# Mutations at a nanobody interface with RsfS

The nanobody covers a mixed surface on the bacterial ribosomal silencing factor RsfS: a helix with exposed leucine and tryptophan, neighboring loops, and strands that bear both hydrophobic and acidic side chains.

Target sequence: MTDKLTLTPLERALQCARFALDKKALDVKVLEIGRISSIADYLVLATGRSDKQAQAIADSVKKGLKKYGKVIDMEGLREGNWIVIDYGDVIVHIFREELRSYYDLDGLWSAAGQVAIPAEYLWEGKEGGGE

Starting nanobody: QVQLQESGGGLVQAGGSLRLSCAASGSIFGDNIAGWYRQAPGKEREFVAAILSDGSSNYADSVKGRFTISRDNAKNTVYLQMNSLKPEDTAVYYCAVLVDVRRPKVYWGQGTQVTVSS

In silico complex, binder last:
């Protein structure tokens, strides 16, 4: 019961969000897409301020999820503008900030349900409190 | 490859209606998401409406109750019915499609002009 080697789709999505937030990803969202996609159950959105941070976020997610299974596919890592990590049941999208803003991709997904991210994963409130 | 072509724009008086169409010229997979965006002169492009593969839709607050997005999968076409048009709706309207959630690509149309006179 305690040594879990298999994640549910929801658990995988939340772990992806956690590891993205560990690298201070911005605008992290977990979207329920299983009713609207025959491919995946969840979409995880995250943003890096630069191509280098987007790549670091992708690496953190890949490393953090490694013990639960292999990545099926990864696109866009080299450029760091729009990185997609395919876990099958969960698809992770990591954007450079300018690209997410330019396409307003949150608009396209706005009818999808959102999953609350546990507050202990969040970093923004903790780091901004002193200034 | 997907190519998108908008039509149905034009000049209309305030309070009037227009129906925009977005025809896709390639195969569209069943998991696509389609939307409409608009860009007024000197402004950033903004979201107008989206429709998901299950028919679920959402709208920008500025158009709720006036605009309706719909799709006809047999014709590979997405529509935007625009009622009660206002001068502030004047813009170039763009169709956008995310064909495959596993790919980092959005297809865009060339745009159609909508002009609402007061």
């Amino acid at each position: 019961m305690t040594d879990k080697l298999t994640l549910t789709p929801l658990e995988r999505a939340l772990q992806c969000a956690r590891f993205a937030l560990d690298k201070k990803a911005l605008d992290v969202k977990v979207l329920e897409i299983g009713r609207i996609s025959s491919i995946a159950d969840y979409l995880v959105l995250a943003t890096g301020r630069s191509d280098k941070q987007a790549q670091a976020i992708a690496d953190s997610v890949k490393k953090g999820l490694k013990k639960y299974g292999k990545v099926i596919d990864m696109e866009g890592l080299r450029e760091g503008n729009w990185i997609v990590i395919d876990y099958g049941d969960v698809i992770v999208h990591i954007f450079r900030e300018e690209l997410r803003s330019y396409y307003d991709l949150d608009g396209l997904w706005s009818a999808a349900g959102q999953v609350a991210i546990p507050a202990e994963y969040l970093w923004e409130g903790k780091e901004g409190g002193g200034e | 490859q997907v190519q998108l072509q908008e039509s149905g724009g034009g000049l209309v008086q305030a309070g009037g209606s227009l129906r925009l169409s977005c025809a896709a010229s390639g195969s569209i997979f069943g998991d696509n998401i389609a939307g409409w965006y608009r860009q007024a002169p000197g402004k950033e492009r903004e979201f107008v409406a989206a429709i998901l593969s299950d028919g679920s839709s959402n709208y920008a607050d500025s158009v709720k109750g006036r605009f309706t997005i719909s799709r006809d999968n047999a014709k590979n076409t997405v529509y935007l019915q625009m009622n009660s048009l206002k001068p502030e709706d004047t813009a170039v309207y763009y169709c956008a499609v995310l064909v495959d959630v596993r790919r980092p690509k959005v297809y865009w149309g060339q745009g159609t002009q909508v002009t609402v006179s007061s």

Residues are numbered sequentially along each chain, not by an antibody scheme. All structures and changes in binding are computed predictions rather than experimental observations. Each variant is made from, and compared with, the best design so far, called the parent.

## S57T, V101T and R103I

In CDR2, Ser57 grazes target Ala111. In CDR3, Val101 contacts target Trp109 and hydrogen-bonds through its backbone to His93, while Arg103 forms salt bridges with target Asp73 and Glu75.

Predicted binding is reduced. Thr57 remains peripheral, and Thr101 and Ile103 only brush the target. The lost CDR3 contacts may outweigh a new salt bridge from binder Arg102 to target Asp86.

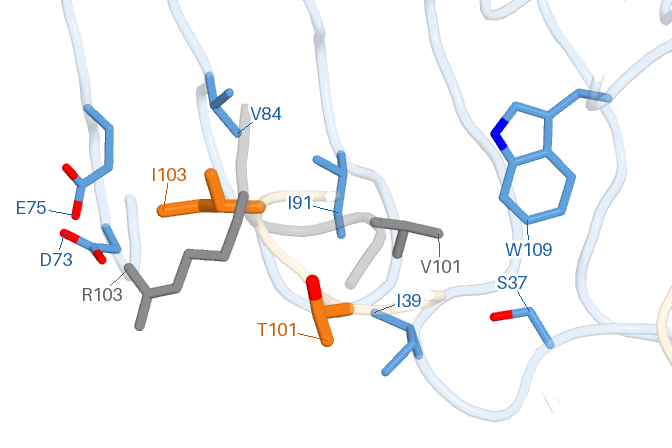
V101T and R103I near target Ile39, Glu75 and Trp109, with old side chains gray, new ones orange and target residues blue. Each close-up shows one of several predicted models, with close polar atoms joined by dashes; the text follows the consensus of the predictions, so the two can differ.

## A50D, L52I and S53L

In CDR2, Ala50 rests on target Leu108, Leu52 contacts target Ile36 and Ala111, and Ser53 hydrogen-bonds to the Ile36 backbone.

The variant ranks far lower and cannot be placed reliably on the target. A carboxylate against hydrophobic Leu108 is a plausible cause, though A50D is not tested alone.

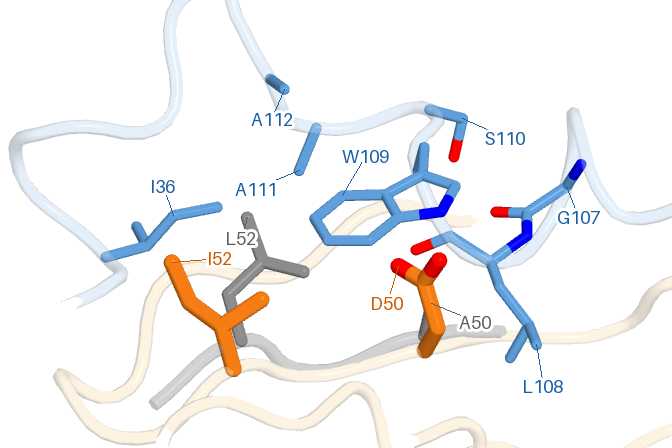
L52I and A50D, overlaid on the parent's pose, near target Ile36, Leu108 and Ala111.

## D31E and I33P

In CDR1, Asp31 lies against target Ser37, Ser38 and Ile39 and hydrogen-bonds to Ser38. Binder Ile33 contacts target Leu108 and Trp109.

The pair is computed to be strongly favorable, and this variant becomes the parent. Glu31 keeps the Ser38 bonds and Pro33 keeps both helix contacts, while binder Leu52 and Leu98 gain contacts with target Trp109 and Leu105, respectively. Proline may stiffen CDR1 in a suitable shape, but the two mutations' effects cannot be separated.

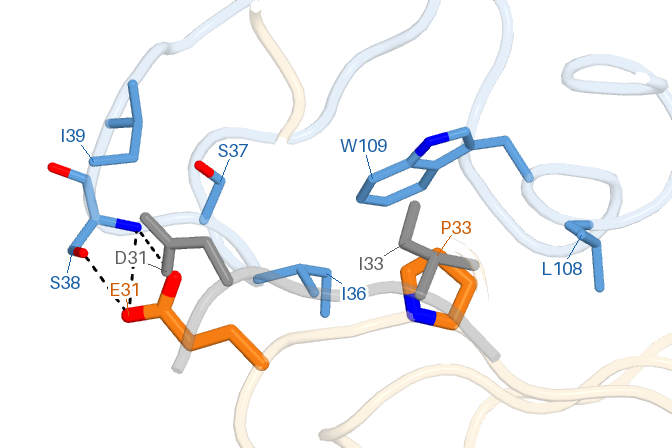
D31E and I33P beside target Ser38, Leu108 and Trp109.

## E31N, V101S and R103I

Binder Glu31 hydrogen-bonds to target Ser38. Binder Val101 contacts target Ile39, Ile91, His93 and Trp109, and Arg103 pairs with target Asp73 and Glu75.

The variant ranks higher, and all three mutations carry forward. Asn31 and Ser101 scarcely reach the target, while Ile103 lies against target Glu75 and Val84. Binder Asp100 gains a hydrogen bond to target Ser37 and contact with Trp109. These gains may compensate, but with so much lost, the contacts do not readily explain the result.

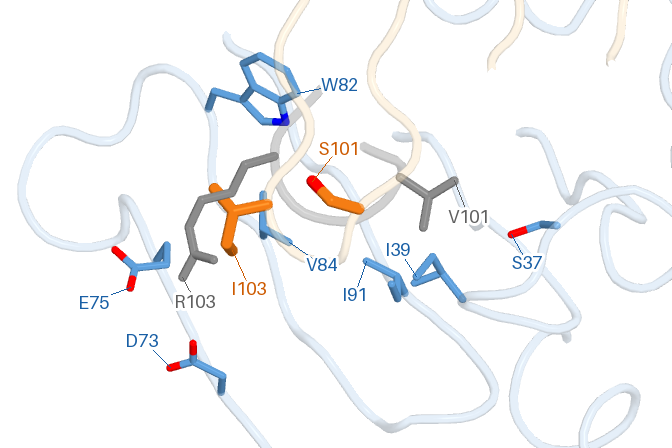
V101S and R103I near target Ile39, Glu75 and Val84.

## S57T, S101V and I103K

Binder Ser57 and Ser101 lightly touch target Ala111 and Ile39, respectively, and Ile103 rests on target Glu75 and Val84.

These mutations are predicted to weaken binding greatly. Val101 recovers its backbone bond to target His93 and Lys103 forms a salt bridge with Glu75, but binder Asp100 loses its contacts with target Ser37 and Trp109. Thr57 still hardly meets the target, and the size of the penalty is unexplained.

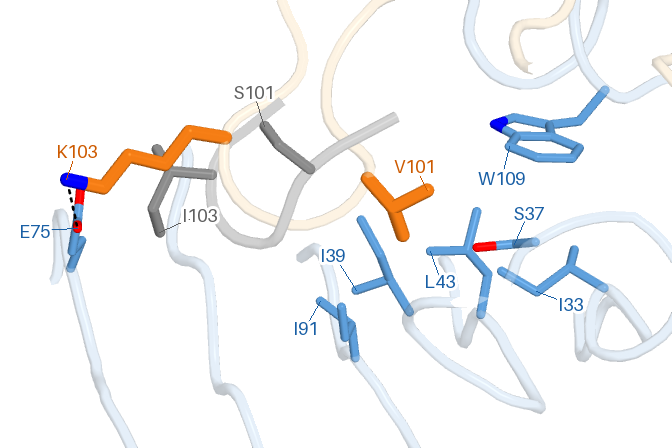
S101V and I103K near target Glu75, Ile91 and Trp109.

## P33I, S101T and I103R

Binder Pro33 sits on target Leu108 and Trp109, Ser101 grazes target Ile39, and Ile103 contacts target Glu75 and Val84.

The combination is computed to be unfavorable. Ile33 and Thr101 reproduce the old contacts, and Arg103 adds a salt bridge to Glu75 and a hydrogen bond to the backbone of target Trp82. Because no contact is lost, the cost may lie in loop shape or flexibility.

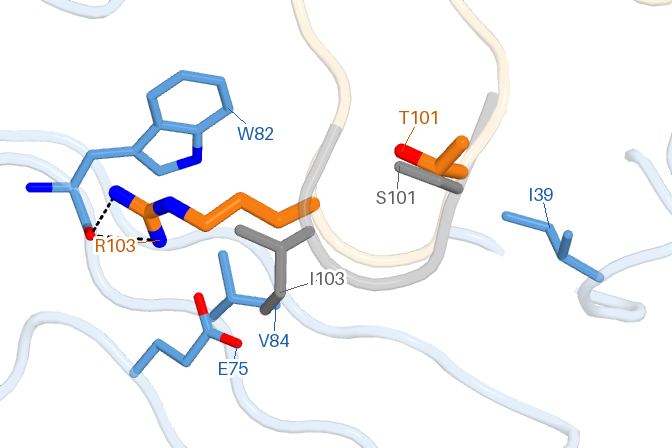
I103R and S101T beside target Ile39, Glu75, Trp82 and Val84.

## G35F, D54K and S56D

Binder Gly35 and Ser56 just reach target Leu108 and Ala111, respectively, while Asp54 leans on target Ile36.

Predicted binding is sharply reduced, and no dependable complex emerges. A phenyl ring in place of glycine may crowd the target helix, although the two charge changes could also contribute.

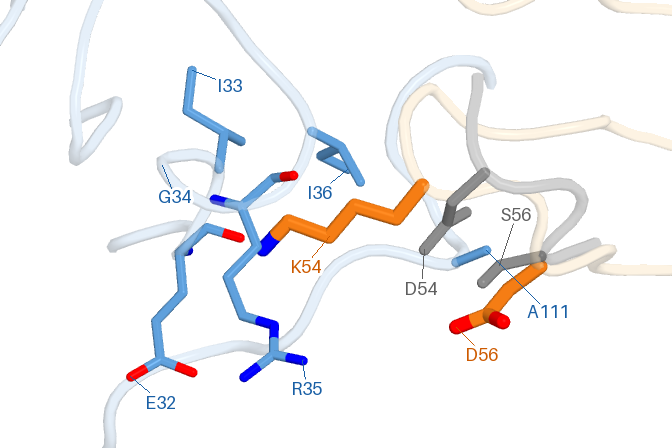
D54K and S56D, overlaid on the parent's pose, near target Arg35, Ile36 and Ala111.

## D54N, S56G and D100L

Binder Asp54 contacts target Ile36, and Ser56 skims target Ala111. In CDR3, Asp100 hydrogen-bonds to target Ser37 and lies against Trp109.

This variant ranks far below the parent, and its binding geometry is uncertain. A leucine side chain cannot make the Ser37 bond, and glycine may loosen CDR2, so either could be responsible.

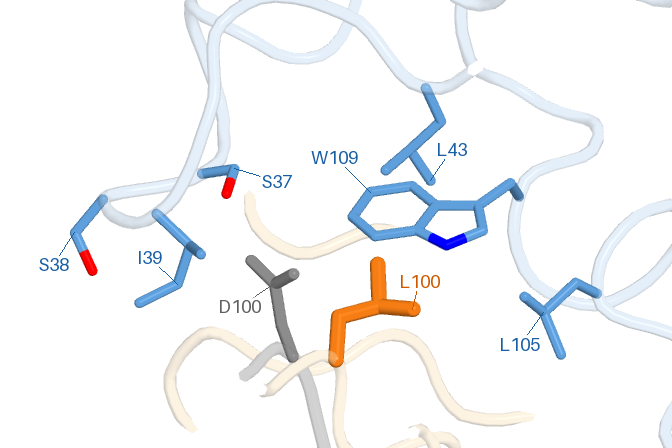
D100L, overlaid on the parent's pose, near target Ser37, Ile39 and Trp109.

## L98Q, S101V and I103K

In CDR3, Leu98 contacts target Leu105, Leu108 and Trp109. Binder Ser101 grazes target Ile39, and Ile103 rests on target Glu75 and Val84.

Predicted binding is improved, making this the new parent. Gln98 stays against Leu105 and hydrogen-bonds to Trp109, Val101 regains its bond to target His93, and Lys103 pairs with Glu75. Framework Tyr37 and Arg45 add contacts with target Asp104 and Tyr102, respectively.

S101V and I103K ranked far lower alongside S57T on the same parent. The difference suggests that Gln98 helps, perhaps by accepting a hydrogen bond from the indole, that Thr57 hurts, or both.

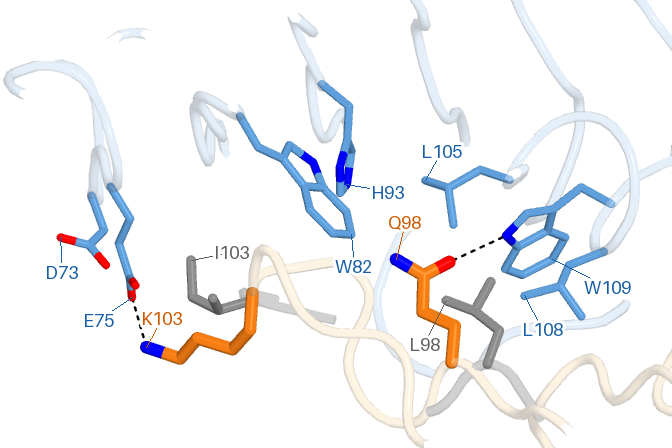
L98Q and I103K near target Glu75, Leu105 and Trp109.

## P33F and R102Y

Binder Pro33 contacts target Leu108 and Trp109, while Arg102 lies across target Ile39, Asp86 and Ile91.

The pair is computed to be strongly unfavorable, with no reliable placement on the target. Phenylalanine may be too bulky beside the helix, and tyrosine removes a positive charge near Asp86.

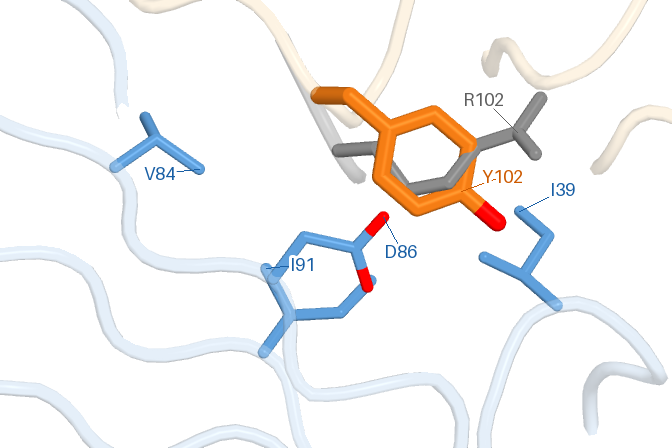
R102Y with target Ile39, Val84, Asp86 and Ile91.

## P33V and S53D

Binder Pro33 rests on target Leu108 and Trp109, and Ser53 hydrogen-bonds to the backbone of target Ile36.

Predicted binding is essentially unchanged, and the parent is kept. Val33 preserves both helix contacts, Asp53 loses the hydrogen bond, and binder Asn31 gains contact with target Ile39. A compact nonpolar residue may suffice at position 33, unless opposing effects cancel.

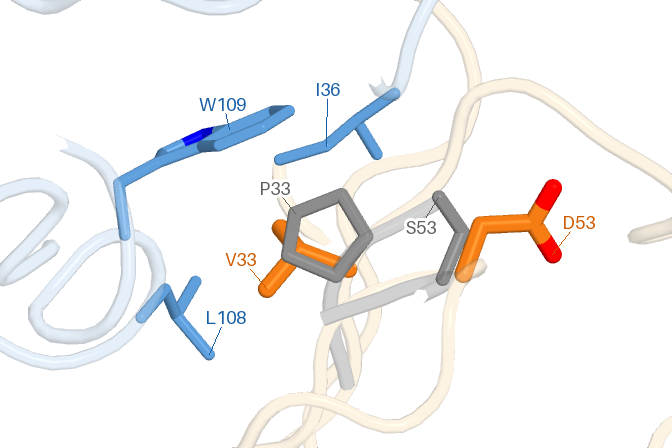
P33V and S53D beside target Ile36, Leu108 and Trp109.

## N31F, G35K and S53A

Binder Asn31 skims the target loop from Ile36 to Ser38, Gly35 just reaches target Leu108, and Ser53 bonds to the Ile36 backbone.

The mutations are predicted to weaken binding severely, leaving the complex poorly defined. As with G35F, a large residue replaces glycine, which suggests limited room there, although neither variant isolates that change.

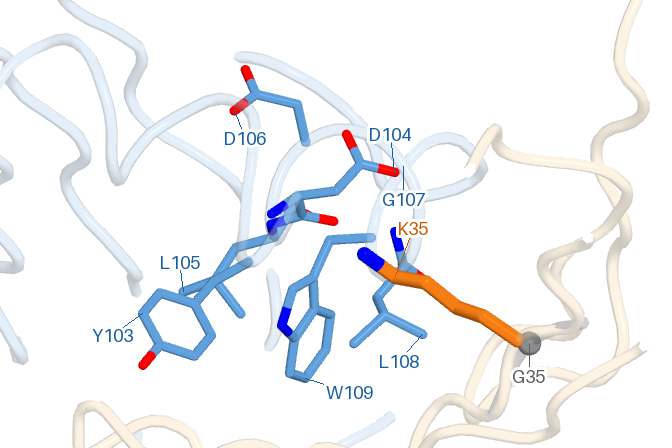
G35K, overlaid on the parent's pose, near target Asp104, Leu108 and Trp109.

## N58Q and R102L

In CDR2, Asn58 hydrogen-bonds to target Ser110. Binder Arg102 contacts target Ile39, Asp86 and Ile91.

The variant ranks lower. Gln58 touches target Ser110 and Ala111 without the hydrogen bond, and Leu102 keeps arginine's neighbors but offers Asp86 no countercharge. Binder Pro104 also loses contact with target Glu75. Packing alone probably does not replace the polar interactions.

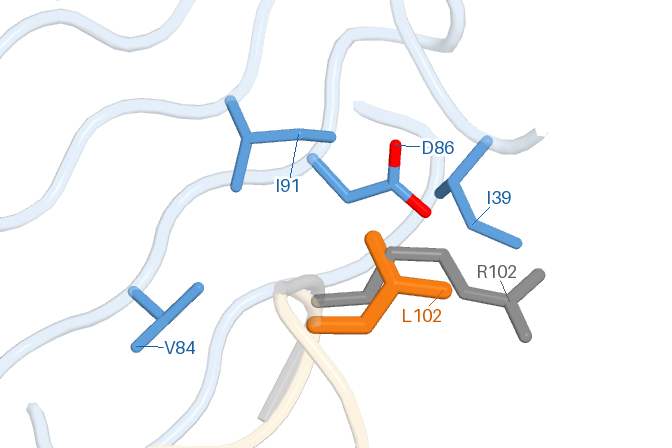
R102L with target Ile39, Val84, Asp86 and Ile91.

## L52I, D54L and S56F

Binder Leu52 nestles among target Ile36, Trp109, Ala111 and Ala112. Nearby in CDR2, Asp54 contacts Ile36 and Ser56 grazes Ala111.

The variant ranks about level with the parent and is not carried forward. Ile52 keeps the same partners, and Phe56 takes up the Ile36 contact that Leu54 gives up. Binder Arg102 trades packing against target Ile39 for polar bonds, including a salt bridge to Asp86. These exchanges appear to balance.

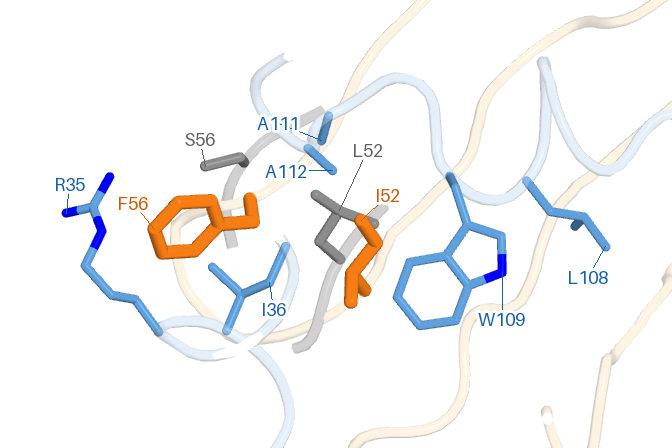
L52I and S56F near target Ile36, Trp109 and Ala111.

## L52Y, S56G and V101L

Binder Leu52 contacts target Ile36, Trp109, Ala111 and Ala112, with binder Ser56 at the edge near Ala111. In CDR3, Val101 touches target Ile39 and Trp109 and bonds to His93.

The set is computed to be unfavorable. Tyr52 adds hydrogen bonds to the target backbone, and Leu101 extends to target Leu43 and Ile91. However, binder Tyr37 loses a hydrogen bond to target Asp104, and binder Val106 loses contact with target Tyr103. The larger side chains may shift the nanobody along the helix.

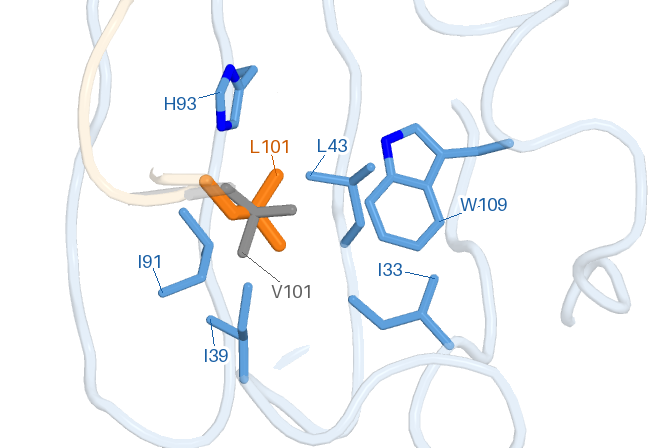
V101L among target Ile39, Leu43, Ile91, His93 and Trp109.

## The final design and what RsfS favors

The best design is the L98Q, S101V and I103K variant, which ranks far higher than the start. Its net mutations are D31N, I33P, L98Q and R103K.

Final sequence: QVQLQESGGGLVQAGGSLRLSCAASGSIFGNNPAGWYRQAPGKEREFVAAILSDGSSNYADSVKGRFTISRDNAKNTVYLQMNSLKPEDTAVYYCAVQVDVRKPKVYWGQGTQVTVSS

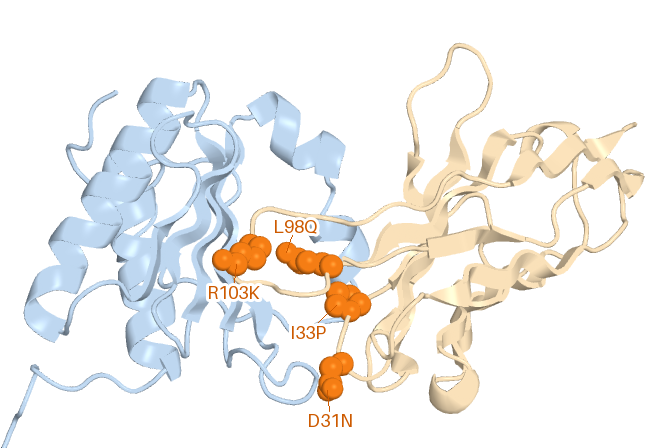
The final complex, with the target pale blue, the binder pale orange and side chains that differ from the start as orange spheres.

Because every variant combines mutations, preferences at single positions are inferences. Around target Leu108 and Trp109, the predictions favor modest nonpolar side chains on the binder: proline or valine at 33, alanine at 50, and leucine or isoleucine at 52. They also favor keeping polar partners around this patch, with binder Gln98, Tyr37 and Asn58 bonding to target Trp109, Asp104 and Ser110, respectively.

Over the strands, the favored design sets binder Val101 at target His93, Arg102 beside target Asp86, Lys103 against target Glu75, and Pro104 on target Trp82 and Val84. The best choices at binder positions 101 and 103 depend on the accompanying mutations, and a salt bridge to Glu75 does not ensure a higher rank.

The predictions disfavor variants with bulk at binder position 35, a negative charge at 50, aromatic rings at 33 or 52, threonine at 57, or loss of Arg102. Extra contacts at one site are a poor guide to predicted binding, so each mutation is best judged across the whole interface.